# Side-chain swaps in a minibinder against BtuD

The target is the cobalamin import ATP-binding protein BtuD from Methanomicrobia.

Target sequence: MVNLEINDVSFSYPGADILHNITFSIGPGEMTGLIGPNGSGKSTLIKCIDTILKPKGSILLSGKDILTMPRVDLAKSIGLVPQHGTSAMDSTVFETVLMGRRPHAAWRISEEDINKVAHALERLGIGDMAMRDFSSLSGGQKQMVLLARAICQEPEVLLLDEPTSALDIRHQLEVLEIVNHLVKERNMSAIIALHDLNLGARYTDSMVMLRQGVIFSAGSPVDLYTPEMIEEVYGVKAEIISVLGKPHVVPIRPVEYGHFRPDDFKAEVSMEIPA

Starting binder sequence: MSRRARQFLRFLAHMRRAFRHSPARPEFRELEAEFIRVLDAGGPGADERLFELAFEMFKLLVRARR

Computed backbone of the complex, before any changes:
Amino acid sequence: MVNLEINDVSFSYPGADILHNITFSIGPGEMTGLIGPNGSGKSTLIKCIDTILKPKGSILLSGKDILTMPRVDLAKSIGLVPQHGTSAMDSTVFETVLMGRRPHAAWRISEEDINKVAHALERLGIGDMAMRDFSSLSGGQKQMVLLARAICQEPEVLLLDEPTSALDIRHQLEVLEIVNHLVKERNMSAIIALHDLNLGARYTDSMVMLRQGVIFSAGSPVDLYTPEMIEEVYGVKAEIISVLGKPHVVPIRPVEYGHFRPDDFKAEVSMEIPA
Amino acid sequence: MSRRARQFLRFLAHMRRAFRHSPARPEFRELEAEFIRVLDAGGPGADERLFELAFEMFKLLVRARR
Repeated sequence: MVNLEINDVSFSYPGADILHNITFSIGPGEMTGLIGPNGSGKSTLIKCIDTILKPKGSILLSGKDILTMPRVDLAKSIGLVPQHGTSAMDSTVFETVLMGRRPHAAWRISEEDINKVAHALERLGIGDMAMRDFSSLSGGQKQMVLLARAICQEPEVLLLDEPTSALDIRHQLEVLEIVNHLVKERNMSAIIALHDLNLGARYTDSMVMLRQGVIFSAGSPVDLYTPEMIEEVYGVKAEIISVLGKPHVVPIRPVEYGHFRPDDFKAEVSMEIPA
Repeated sequence: MSRRARQFLRFLAHMRRAFRHSPARPEFRELEAEFIRVLDAGGPGADERLFELAFEMFKLLVRARR
């Protein structure tokens, strides 16, 4: 059964069309990368799926339109790990993670809720900082806390909006490994917006490449990554090598202005989905 | 202060709730007693000691749940 279906999703801000007829689906236990240059619509799509923005088209979670779901059920089902956590509050790490239990709490925080917070913190190796102020943490530590909050929520769908963008390489790998393991363990569906093509190739099962609000191409990293695609979407000459059985993009140089095209072959204009 | 003190007291209230029916409640009450002593005494190093005790409570909670 398909866990998440995005069907003909379009979205515009006043004066700016952002998304155009986005269609794809994600199965359970599947981690899908959302890649593309800045301004391609990645964060906007995540916000549409999280129901922060109201698109045309439909988004179905296990066959049910998310716009018709009771707000409580939606809040239990979809978790978000944002690019940047808010730091304006005086909350401890413990209290920040506990907020992930909010959709499950009836009147007050239960023994079970506290147990789940403790387990999430221990799973991520950050239990020793439970009483530290969230605002005082490094970017990498903050990101682990936000991931713990989402884990504690126990969603069916996890949305990650550039969760590695401000992290050193060690934390980038830690976050991606934890998410990938969690997705498989809990049989969740996950969408992860990434700038780094190589992290995407390593940690995702499938990818959706956005360009100017349209699905440019989709598929496994092995099938999707070609020098032609990188040039067309990112404007960069690149070589693709194999590292540990995965494609690895080696950027060479920016493409000259558009009167020179390397070939007639557009990078994987094989989108099967109508625009 | 006592933003920090309020944080510790809220945390302790949560821990008391979590251990209410736990088979590890006797072990928790020993940690709780030390936590309260350090909180009341204050002084240099108190916050770091409270951080350590809070971590011990979390470890106990995870272990007791298994």

All structures and binding effects described here are computed predictions, not laboratory measurements.

## Along the binder's first and third helices

Trial 1. What follows from R17K+A54W, which exchanges positive side chains in helix 1 and adds a large ring to helix 3?

Prediction: The pair underperforms the starting design in silico. Neither binder can be placed reliably on the target, so contacts cannot explain the loss. The start remains the running best.

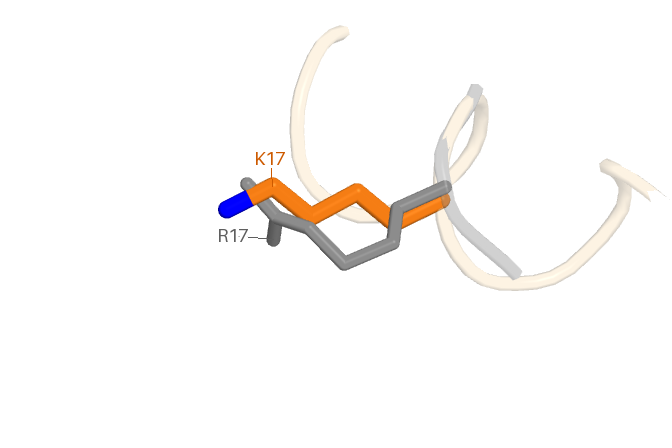
R17K, with the old binder laid onto the new pose and no target residue near enough to draw; close-ups show old side chains in gray, new ones in orange and target residues in blue. Here and below, any dashes link polar atoms that lie close in one sampled model; some don't hold up in repeat predictions, and the text doesn't count them.

Trial 2. How does the binder respond to R16E+F51Q, a charge reversal in helix 1 and an amide in place of a ring in helix 3?

Prediction: The computed effect is about neutral, and the pair is not kept. The binder's placement stays uncertain, and the result says little about either swap alone.

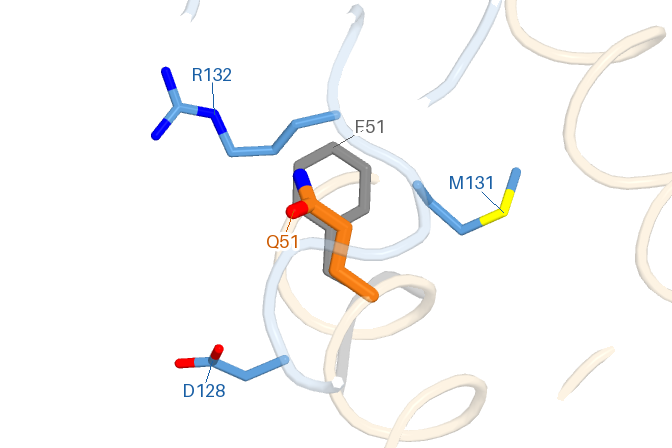
F51Q, with target residues Asp128, Met131 and Arg132.

Trial 3. What does M15W do by replacing a flexible helix 1 methionine with a rigid indole?

Prediction: The swap is computed to be unfavorable, so Met15 stays. Tryptophan may be too bulky here, though there is no dependable bound structure to confirm it.

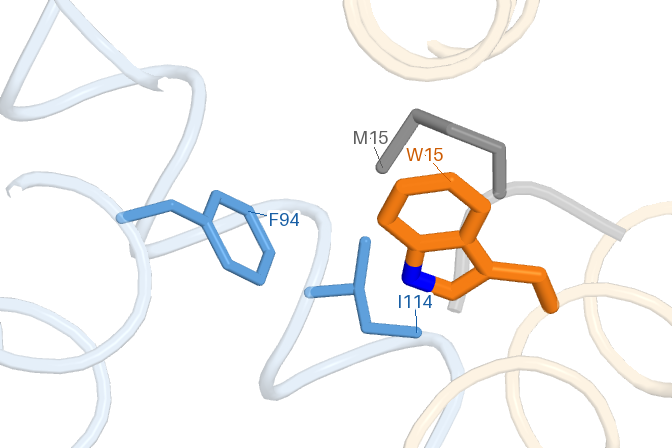
M15W, with target residues Phe94 and Ile114.

Trial 4. And A18R, which puts a long, charged side chain one turn further along?

Prediction: The predicted effect is negative, and Ala18 is retained. The position may prefer something small, but the binding geometry is again too uncertain to supply a reason.

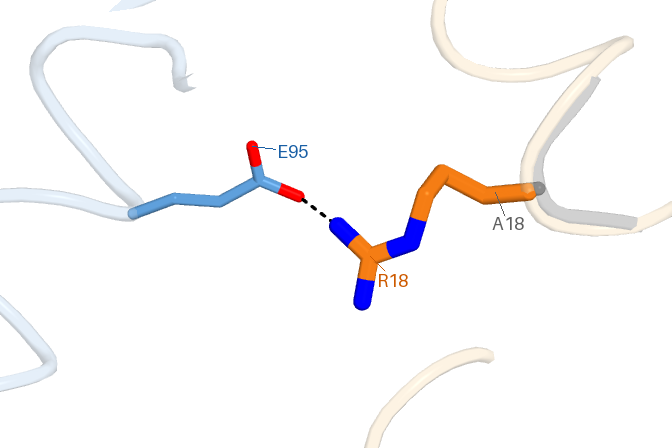
A18R, with the old binder laid onto the new pose and target residue Glu95.

Trial 5. What happens with F58L, which trades a helix 3 ring for a smaller, branched hydrophobic side chain?

Prediction: This variant outperforms the start by a wide margin in silico and becomes the running best. The binder now takes a well-defined position, with its Leu58 resting against the target's helical residues Phe94 and Ala118. Leucine plausibly fits this nonpolar patch in a way that the larger, flatter phenylalanine cannot, letting the rest of the binder settle.

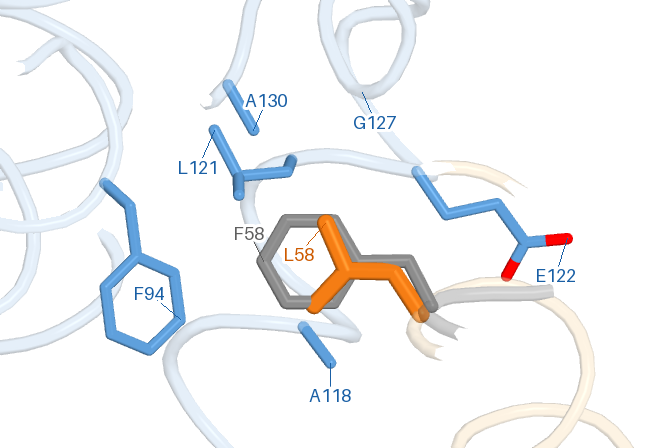
F58L, with target residues including Phe94, Ala118 and Leu121.

## The target surface around Ile114 and Phe94

Trial 6. What comes of R17L+R65T, which removes an arginine from helix 1 and another from the end of helix 3?

Prediction: The pair is predicted to stabilize the complex, and both swaps are carried forward. Binder Arg17 touches the target's Ile114 but lies near its Arg108, a like charge. Leu17 keeps the Ile114 contact and also meets Ser110 and Glu111. Binder Arg65 lies against target Asn115 and His119, whereas Thr65 stays against Asn115 and forms a hydrogen bond with His119. Less repulsion, broader packing and the new bond could all contribute, but their shares cannot be separated.

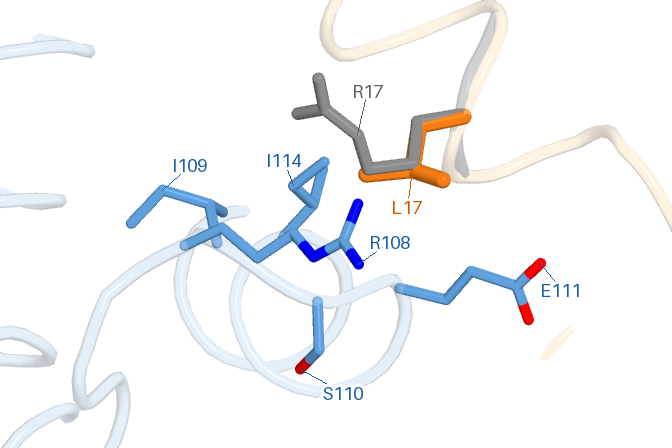
R17L, with target residues Arg108, Ile109, Ser110, Glu111 and Ile114.

Trial 7. How does F11S fare, exchanging a helix 1 ring for a small polar group?

Prediction: It is computed to be strongly unfavorable and is dropped. In the running best, Phe11 sits against the target's Phe94 and Met131; with serine, the binder no longer has a reliable placement. Serine is probably too short and polar to cover these hydrophobic side chains.

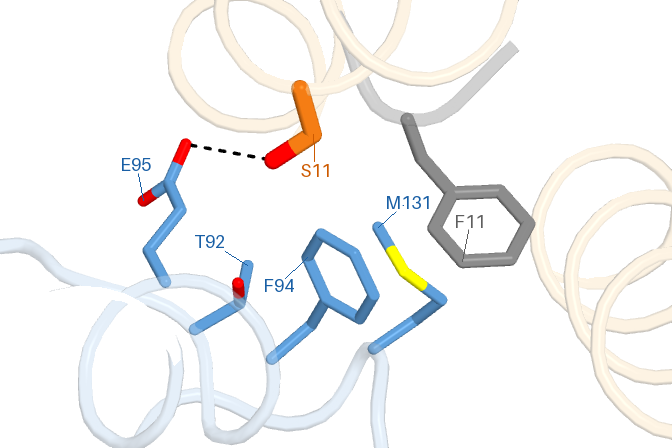
F11S, with target residues Thr92, Phe94, Glu95 and Met131.

Trial 8. What about Q7E+F11I, which adds a negative charge to helix 1 while keeping position 11 hydrophobic?

Prediction: The variant greatly underperforms the running best in silico and is set aside. Binder Gln7 touches target Thr92 and hydrogen-bonds to Asp133 and the backbone of Asp90; after the swaps, the bound arrangement is uncertain. Glutamate lacks glutamine's hydrogen-bond donor and may repel the aspartates, while isoleucine may cover Phe94 and Met131 less well than a ring. Either swap, or both, could be responsible.

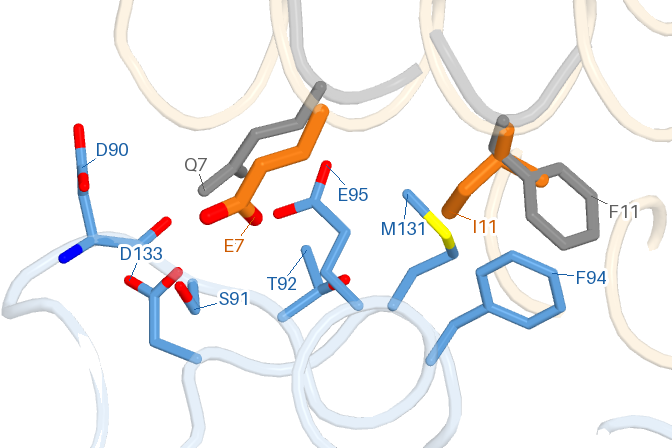
Q7E+F11I laid onto the earlier design's pose, with target residues including Asp90, Thr92, Phe94, Met131 and Asp133.

Trial 9. What is the effect of A18L, which enlarges a helix 1 side chain without adding charge?

Prediction: The swap is predicted to destabilize the complex severely, so alanine stays. Binder Ala18 lies against target Ile114, and the leucine variant has no clear binding position. Since arginine also does poorly here in trial 4, size is the likely problem: there may be room for little more than a methyl group.

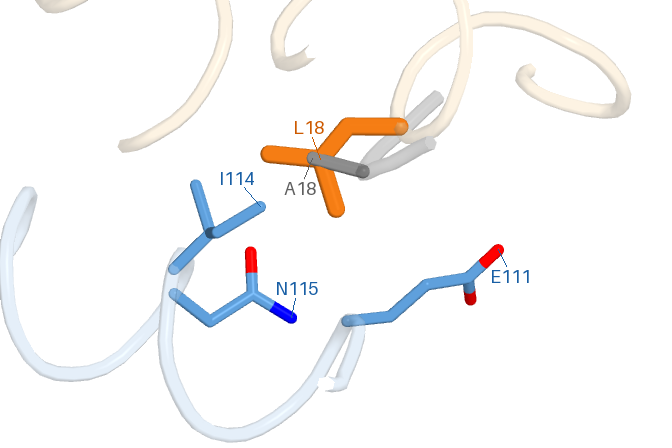
A18L, with target residues Glu111, Ile114 and Asn115.

Trial 10. Where does M15R+H21K lead, with positive charges in helix 1 and the loop after it?

Prediction: The predicted effect is sharply negative, and neither swap is kept. In the running best, Met15 contacts target Phe94 and His21 hydrogen-bonds to target Glu111; the variant cannot be positioned with confidence. A charge beside the hydrophobic patch may be costly. Together with trial 3, this suggests that position 15 suits a slender nonpolar chain, although Lys21 may share the blame.

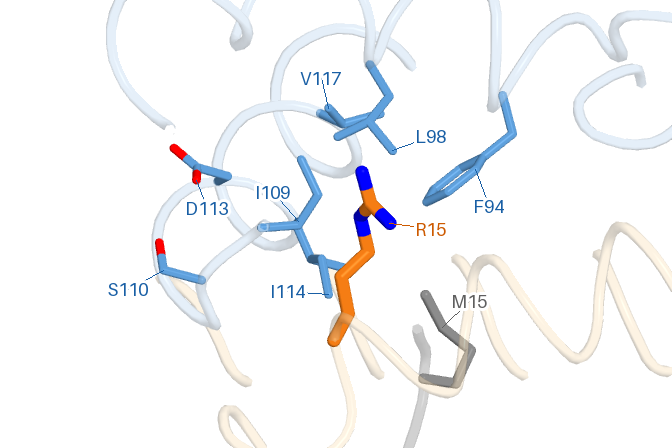
M15R laid onto the earlier design's pose, with target residues including Phe94, Leu98 and Ile114.

## The target loops around Met131 and Asp90

Trial 11. What does the helix 3 swap F51Q do alone, on the current running best?

Prediction: It outperforms that design in silico and is carried forward. Binder Phe51 rests on target Met131, while Gln51 only grazes Asp128, Met131 and Arg132. The salt bridge from binder Arg4 to target Asp133 is also lost, so the contacts do not explain the gain. An amide may simply suit this charged loop better. The same swap is part of a neutral pair in trial 2, suggesting that its effect depends on the surrounding sequence or is masked there by R16E.

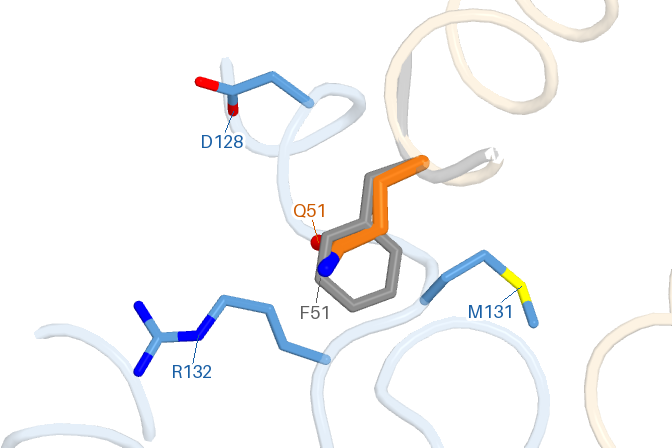
F51Q, beside target residues Asp128, Met131 and Arg132.

Trial 12. How does Q7S compare, with a shorter but still uncharged polar side chain in helix 1?

Prediction: It performs about equally in silico, and the running best keeps Gln7. Ser7 gives up the hydrogen bonds to target Asp133 and the Asp90 backbone, and merely brushes Thr92 and Met131. Meanwhile, binder Arg4 regains its salt bridge with Asp133, which may compensate. Gln7's bonds therefore appear replaceable.

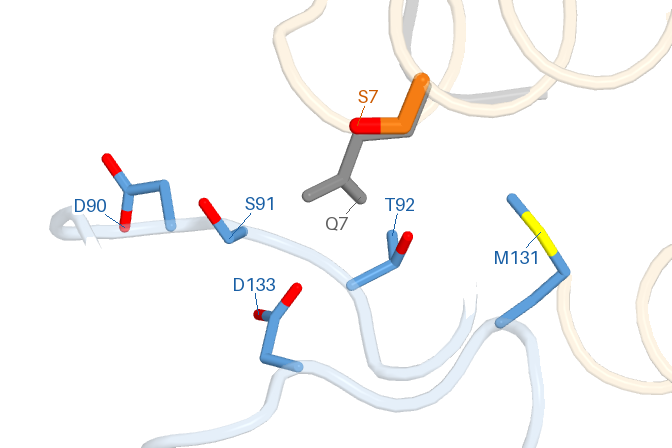
Q7S, with target residues Asp90, Ser91, Thr92, Met131 and Asp133.

## The target helix around Ala118

Trial 13. What results from L58F+L61F, which places rings on neighboring turns of helix 3?

Prediction: The pair is computed to be highly unfavorable, and both leucines stay. Binder Phe58 still meets target Ala118, but touches Leu121 instead of Phe94. Binder Phe61 retains Asn115 and Ala118 and loses Ile114. The rings thus seem to miss hydrophobic partners that the leucines reach. Trial 5 independently supports leucine at 58, whereas position 61 is not tested alone.

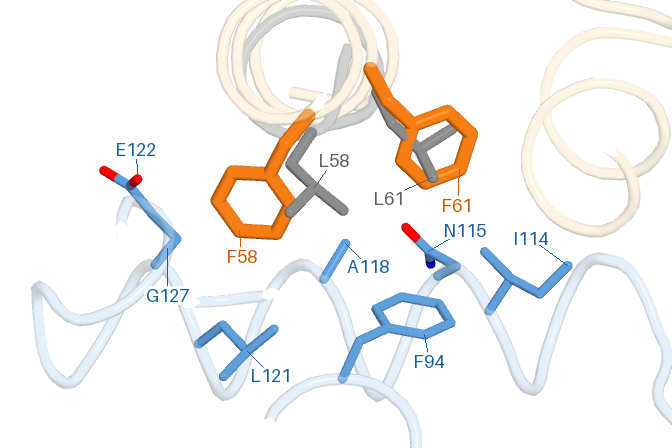
L58F+L61F, with target residues including Phe94, Ile114, Asn115, Ala118 and Leu121.

Trial 14. What does one more carbon do in the helix 3 swap V62L?

Prediction: The swap is predicted to destabilize the complex and is not adopted. Leu62 touches the same target residues as Val62: Ala118, His119 and Glu122. Nearby, however, binder Leu61 loses contact with Ala118, and binder Thr65 loses its hydrogen bond to His119. The longer side chain may nudge this end of the helix away from the target.

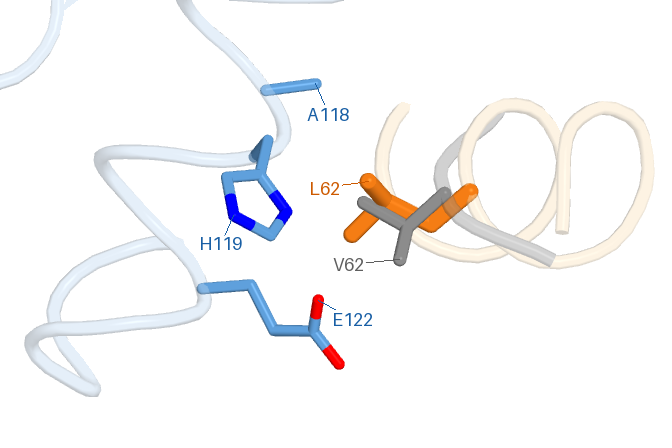
V62L, with target residues Ala118, His119 and Glu122.

## The interface as a whole

The best design of the series comes from trial 11. It carries R17L+F51Q+F58L+R65T and far outperforms the start in silico, with a confidently modelled interface.

Final binder sequence: MSRRARQFLRFLAHMRLAFRHSPARPEFRELEAEFIRVLDAGGPGADERLQELAFEMLKLLVRATR

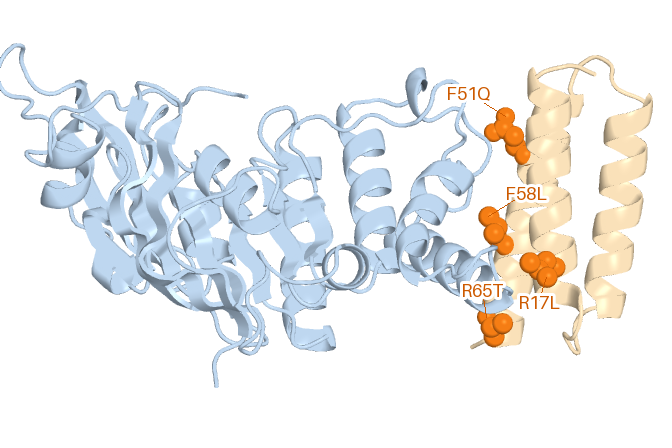
The whole final complex, with the target in pale blue, the binder in pale orange and side chains that differ from the start as orange spheres.

The predictions favor closely fitted nonpolar side chains over the target's Phe94, Ile114, Ala118 and Met131. On the binder, the clearest preferences are leucine at 58, phenylalanine at 11, a tiny alanine at 18 and a compact valine at 62. His14, Met15, Leu17 and Leu61 complete the packing.

Around this center, the predictions favor polar partners. Binder Arg3 pairs with target Asp90 and Asp133, Arg10 with Glu95, and Arg20 with Glu111, although no trial varies these arginines. Binder His21 and Thr65 supply hydrogen bonds, position 7 accepts glutamine or serine, and position 51 prefers glutamine to phenylalanine.

The predictions argue against extra bulk at binder positions 15, 18, 58 and 62, and against removing the ring at 11. More tentatively, since the evidence comes from paired swaps, they disfavor a ring at 61, a negative charge at 7 and a positive charge at 15 or 17.